The target was a WXG100 family type VII secretion target from a Microthrixaceae bacterium.

Target sequence: MAQLGLDPEQMTQLSKTMKTEADSMDASAKKIDSKLRSAWWKGKDADKFRGDWEGRHRKALNDAARLLRDAAEHITRQVSEQNQASGH

Starting minibinder: MIEIAIRALRWLERNAGELLAEDVPPDVKSEARRILVRVRRFISRLARVRRQRARRRRRRRRRRRSSSS

Structure prediction before any mutation:
Amino acid sequence: MAQLGLDPEQMTQLSKTMKTEADSMDASAKKIDSKLRSAWWKGKDADKFRGDWEGRHRKALNDAARLLRDAAEHITRQVSEQNQASGH
Amino acid sequence: MIEIAIRALRWLERNAGELLAEDVPPDVKSEARRILVRVRRFISRLARVRRQRARRRRRRRRRRRSSSS
């Protein structure tokens, strides 16, 4: 709570927003995967892009989602610990 | 953790921009564009939170000094 400079309600909302954004990134990765599979798109350009997608872009989406979820969980834990200290 | 999240989002912003610059199917471009808009908005939200955090740290330092502010 004090580490982020926000009150507990603001911290909880930030954590929820981070989880929502992580879910959106996972959904976007799945949509792009699906669109690439459903498109009959062949040739040297298509092969290069599929490699770039799997090797870089999808990993970037997955890594960002993972980091956002880790940050959200950390914030939730901080709020829970602060509430327990206050409530006792 | 906010700094790490901002760095990951800026990396993602760069990758989404590269997707938009490539000759890819329109459906992929549309999704990349949506990613870019969401990422830029969220970077701005996190930067605002980081700025508020820095301001609160400065206020706590001032209160701990013997001089009043």

All structures and binding outcomes here are computed predictions, with no experimental measurements behind them.

## Step 1: V24L+E31W

The binder's V24, in the loop between its two helices, rested against target W41 and F49. E31, on the binder's second helix, hydrogen-bonded to target S28 and lay against K31 and I32. When both mutations were introduced, what we saw was looser predicted binding.

The variant could not be placed reliably on the target, and the starting design stayed. Trading a polar partner for a bulky tryptophan may have hurt, but the loop mutation could also have contributed.

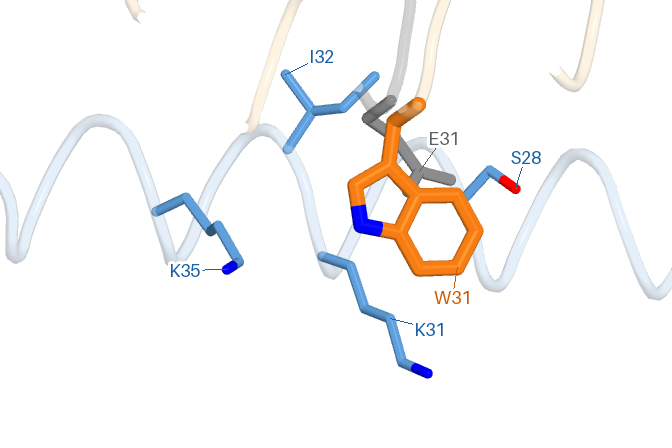
E31W, with the old side chain in gray, the new one in orange, and target S28, K31, I32 and K35 in blue. These views use one predicted model apiece and draw its polar contacts as dashes; the text follows the consensus of the predictions, so the two can differ.

## Step 2: N15T

N15, on the binder's first helix, hydrogen-bonded to target H57 and touched A60. As for N15T, predicted binding was about the same, and the mutation was not kept.

Threonine still touched target H57 but made no hydrogen bond. Binder E18 and L19 picked up contacts with target H57 and W53, respectively, which may have offset the loss.

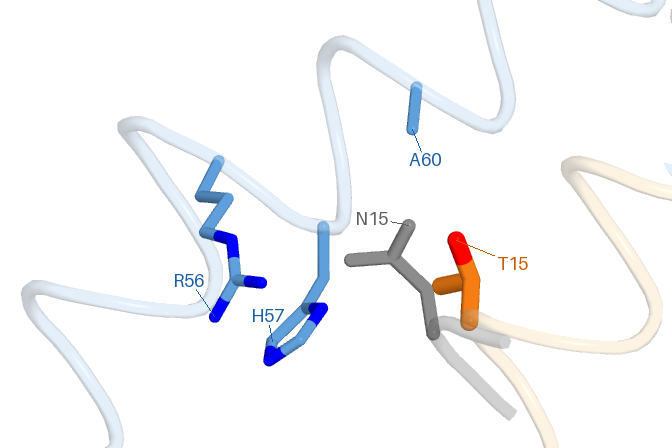
N15T beside target R56, H57 and A60.

## Step 3: I2L

The change was I2L, near the start of the binder's first helix, where isoleucine leaned on target L4. The effect on the predicted hold: neither tighter nor looser.

Leucine only grazed target M18, which suggests that the contact with L4 from this position mattered little. The starting design remained the best so far.

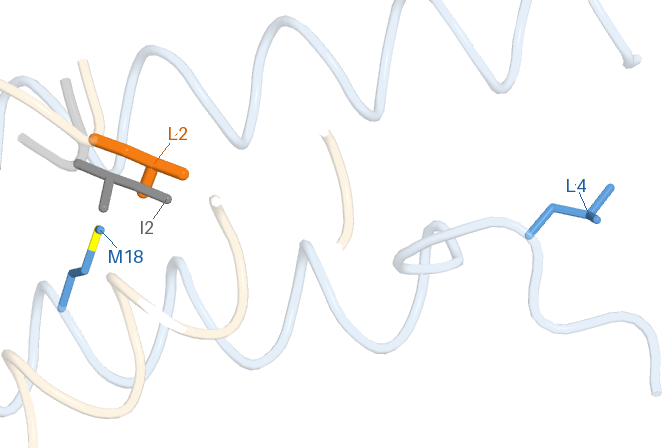
I2L with target L4 and M18.

## Step 4: D27S

D27, early in the binder's second helix, sat against target K35. With D27S introduced, we saw steady predicted binding.

Serine kept that contact. Aspartate had formed no salt bridge with the lysine, so its charge was probably doing little. The mutation was not carried forward.

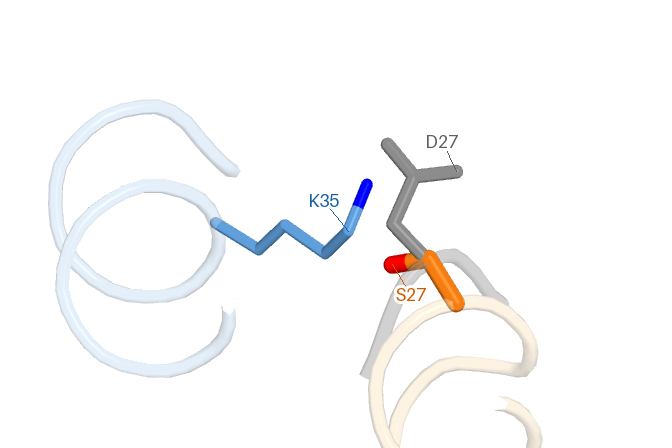
D27S next to target K35.

## Step 5: W11I

W11, on the binder's first helix, covered target A60. In the case of W11I, modelled binding was essentially unaffected.

The smaller isoleucine hardly reached A60, while binder L9 met target L68 and binder L46 met target M18. Either the large ring was dispensable or these contacts made up for it. The binder kept W11.

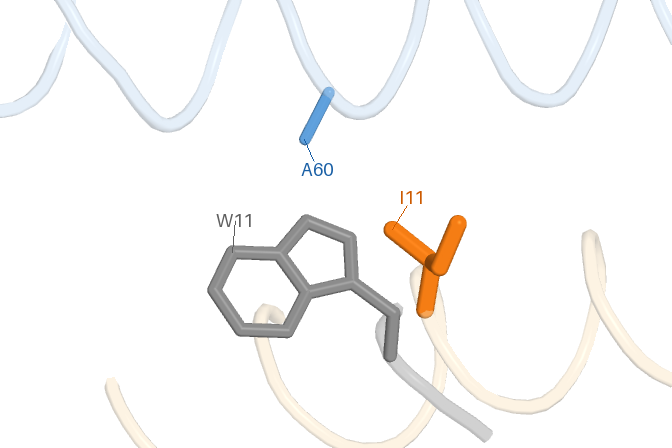
W11I near target A60.

## Step 6: E31R

This mutation reversed the charge of binder E31, which hydrogen-bonded to target S28 and touched K31 and I32. The effect on the predicted hold: looser.

No dependable bound structure emerged, and the mutation was dropped. Arginine would bring a positive charge close to target K31 and K35, so repulsion is plausible. Both arginine and the earlier tryptophan are also larger than glutamate and may have disrupted the bond to target S28.

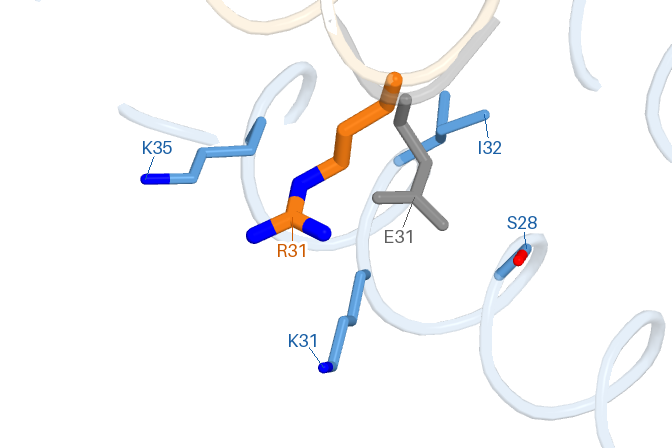
E31R among target S28, K31, I32 and K35.

## Step 7: R45Q

R45, on the binder's second helix, made only glancing contact with target T17. Introducing R45Q gave tighter predicted binding.

Glutamine brushed T17 just as lightly, so the contacts do not explain the gain. Removing a positive charge from an arginine-rich helix might have helped, though that is a guess. This variant became the best design so far.

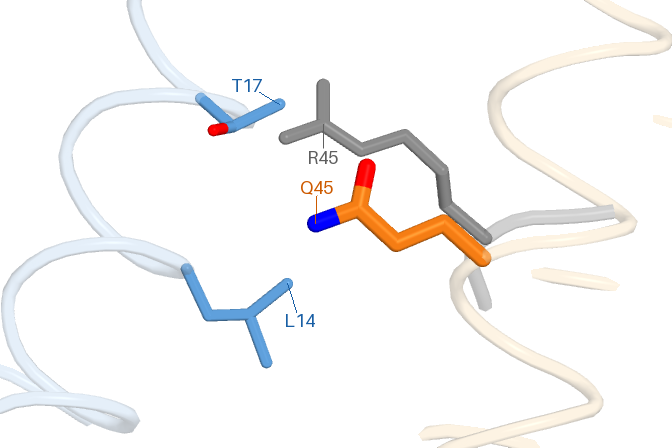
R45Q with target L14 and T17.

## Step 8: R38N+Q52S

On the binder's second helix, R38 formed a salt bridge with target E21 and a hydrogen bond with S24. Binder Q52, further along, skimmed target G5, L6 and Q10. With R38N+Q52S, predicted binding suffered.

Asparagine made neither bond and scarcely reached target S24, while serine lay at the fringe of target L4 and G5. Losing arginine's reach and charge seems the likelier cause, although the mutations were not tested separately. Neither was kept.

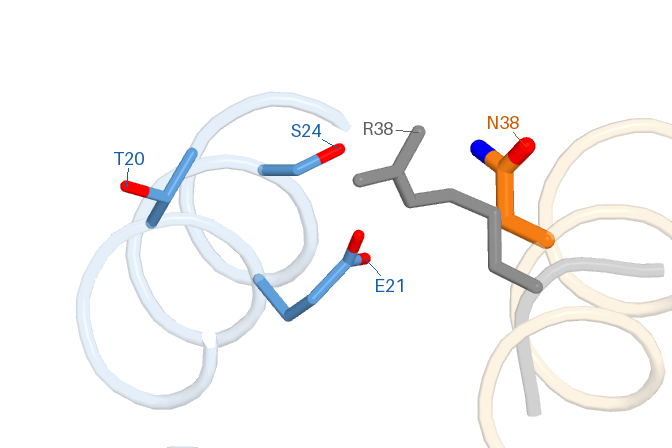
R38N facing target T20, E21 and S24.

## Step 9: L12F

The change was L12F, on the binder's first helix, where leucine nestled among target M25, A60, L61 and A64. The effect on the predicted hold: much tighter.

Phenylalanine stayed against target M25, L61 and A64. Around it, binder L9 reached target M25, binder L19 moved from target H57 to I32, and binder E18 exchanged its salt bridge with target R56 for contact with H57. The larger, flat ring probably filled this hydrophobic patch better and reseated its neighbours. L12F joined R45Q in the best design so far.

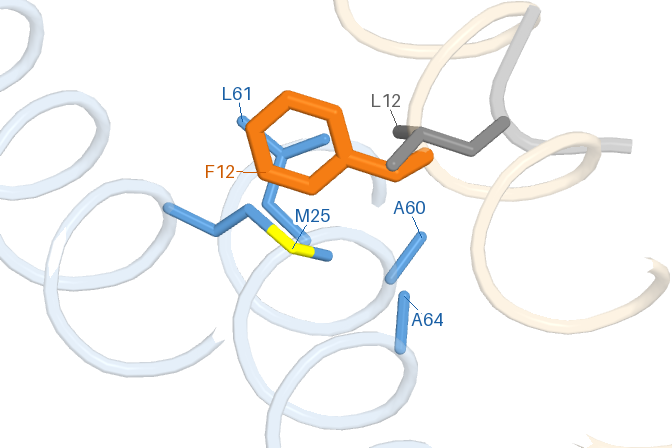
L12F amid target M25, A60, L61 and A64.

## Step 10: L9N+R38Q

L9, on the binder's first helix, now touched target M25, and binder R38 still bonded to target E21 and S24. When L9N+R38Q went in, we saw far looser predicted binding.

Asparagine sat only marginally against target E21, M25 and L68, and glutamine preserved neither of arginine's bonds. A polar amide is a poor substitute for leucine beside methionine, and a neutral one cannot form a salt bridge. Either could account for the drop, and both mutations were discarded.

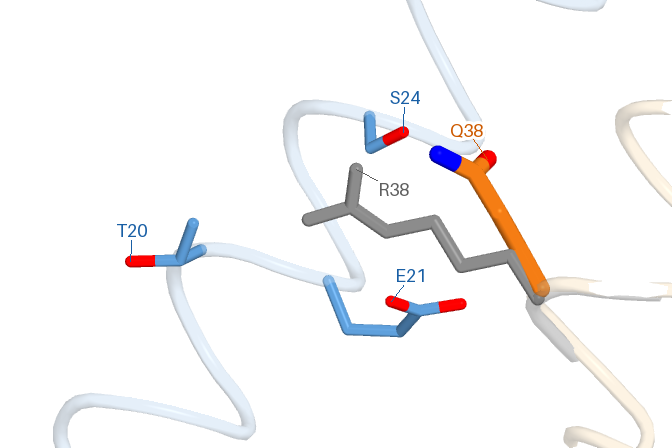
R38Q facing target T20, E21 and S24.

## Step 11: E18Y+R53I

E18, late in the binder's first helix, touched target H57, while R53, far along its second helix, touched target L4. As for E18Y+R53I, predicted binding improved.

Tyrosine lay against target F49 and H57 and hydrogen-bonded to D52. Isoleucine met target L4 and L6. Both look like sensible matches, a ring among rings and a hydrophobic side chain among leucines, but neither can be credited alone. The pair was carried forward.

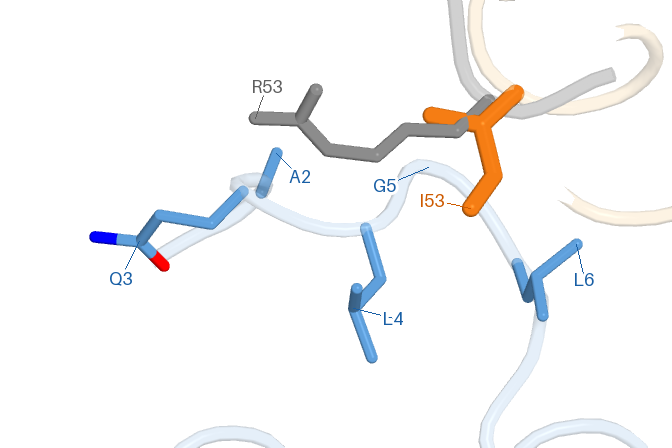
R53I alongside target A2, Q3, L4, G5 and L6.

## Step 12: D27T

The mutation was D27T, at the binder position resting on target K35. The predicted hold came out neither tighter nor looser.

Threonine only brushed K35, and binder I53 lost contact with target L6. As with serine earlier, the negative charge appeared dispensable. The best design so far was unchanged.

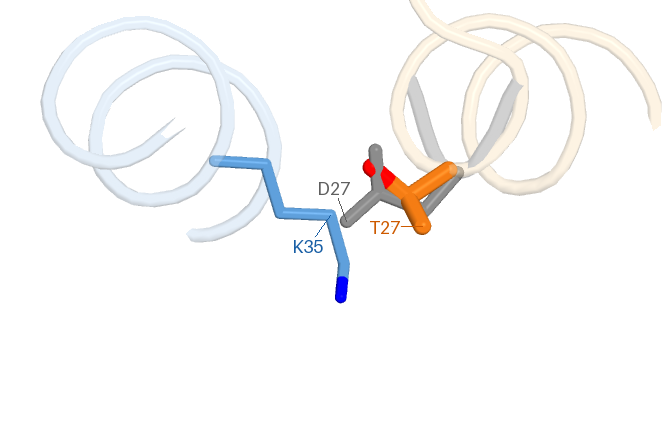
D27T next to target K35.

## Step 13: A5L+V28Y

A5, on the binder's first helix, was just within reach of target M18 and L68. V28, on its second, fitted against target K35 and L36. Introducing A5L+V28Y gave much looser predicted binding.

The modelled complex was too uncertain to read contacts from. Both mutations enlarged small side chains facing the target, so crowding is a reasonable inference, though it cannot be pinned on either. Neither was retained.

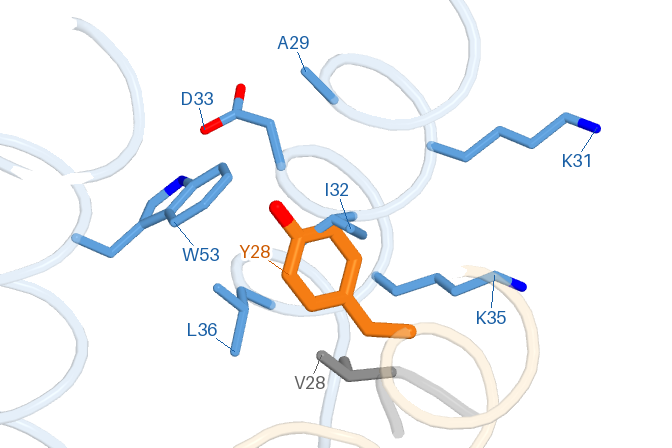
V28Y laid onto the earlier design's pose, with nearby target residues including I32, K35, L36 and W53.

## Step 14: N15T

Binder N15 still hydrogen-bonded to target H57 and touched A60, now in a design carrying L12F+E18Y+R45Q+R53I. With N15T in this setting, predicted binding suffered greatly.

Threonine touched target H57 and L61 without the hydrogen bond, and on the other helix binder E31 lost its bond to target S28. The same mutation had been neutral in step 2, so its cost depended on the surrounding design. Perhaps the binder's new rings at 12 and 18 left less room to adjust. N15 stayed.

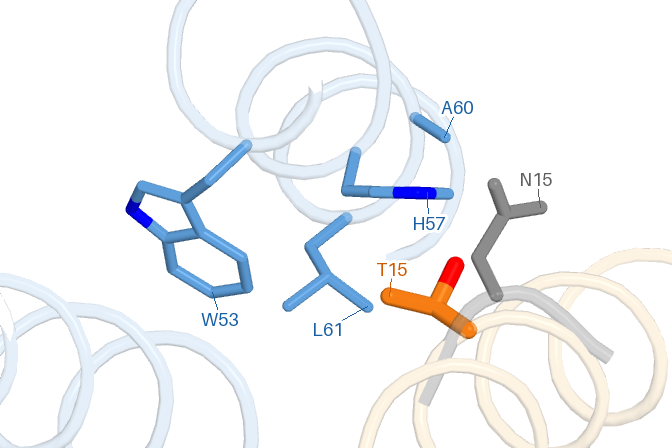
N15T with target W53, H57, A60 and L61.

## Step 15: D23T

The change was D23T, in the binder's loop, where aspartate sat near another negative charge, target D45. The effect on the predicted hold: far looser.

Threonine touched D45, and its backbone hydrogen-bonded to target W41, so the local contacts do not explain the drop. Further away, binder F12 lost target M25 and A64, and binder M1 lost target I75. Aspartate may have shaped the loop in a way that positioned the first helix. The mutation was dropped.

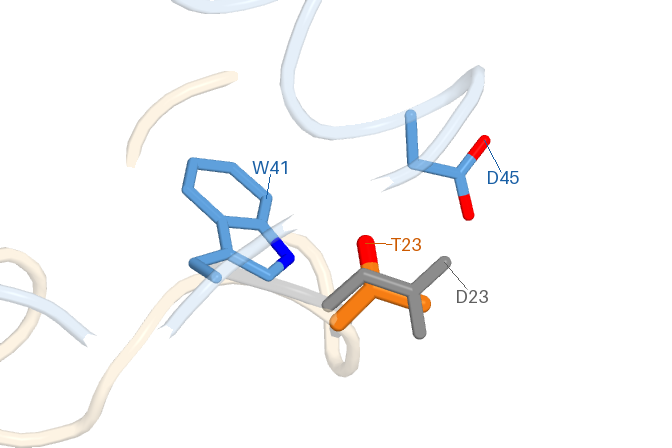
D23T near target W41 and D45.

## Step 16: V28I

Binder V28 sat against target K35 and L36, and isoleucine would add just one carbon. When V28I was introduced, we saw much looser predicted binding.

Isoleucine touched the same residues, while binder P25 lost contact with target A39. That small difference hardly explains so large a drop. A tight size limit is one possibility, consistent with the variant containing V28Y. Valine stayed.

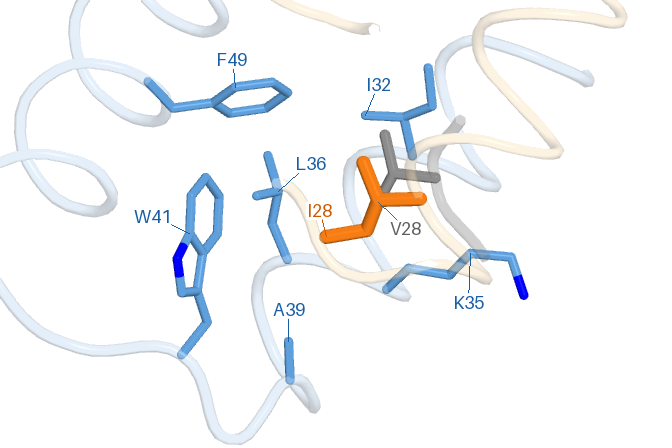
V28I surrounded by target I32, K35, L36, A39, W41 and F49.

## What the predictions favor

The best design overall came from step 11 and carried L12F+E18Y+R45Q+R53I. Its interface was modelled with confidence, and its predicted binding was far better than the starting design's.

Final sequence: MIEIAIRALRWFERNAGYLLAEDVPPDVKSEARRILVRVRRFISQLARVRRQIARRRRRRRRRRRSSSS

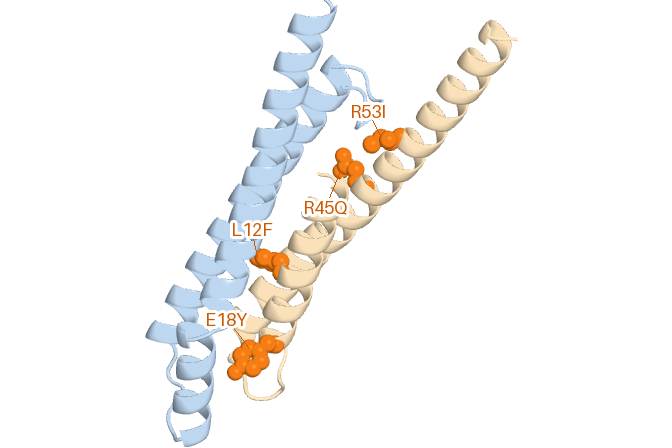
The whole final complex, with the target in pale blue, the binder in pale orange and the side chains that differ from the start as orange spheres.

The predictions favor a hydrophobic core built around phenylalanine at binder position 12, facing target M25, L61 and A64. Binder L9, L19, I35 and F42 extended that surface in the model, though none was mutated alone. Tyrosine at 18, beside target F49, D52 and H57, and isoleucine at 53, beside target L4 and L6, were favored as a pair. Glutamine was preferred to arginine at binder position 45, for no clear structural reason.

Around that core, they favor keeping the binder's polar partners: N15 for target H57, E31 for target S28, and probably R38 for target E21 and S24. Binder position 27 tolerated small polar residues, and positions 2 and 11 each accepted a hydrophobic swap in the starting design.

What they disfavor in the binder is arginine at 31, side chains larger than valine at 28, and threonine at 15 once the other mutations are in place. They also favor aspartate over threonine at loop position 23, even with a like charge close by on the target.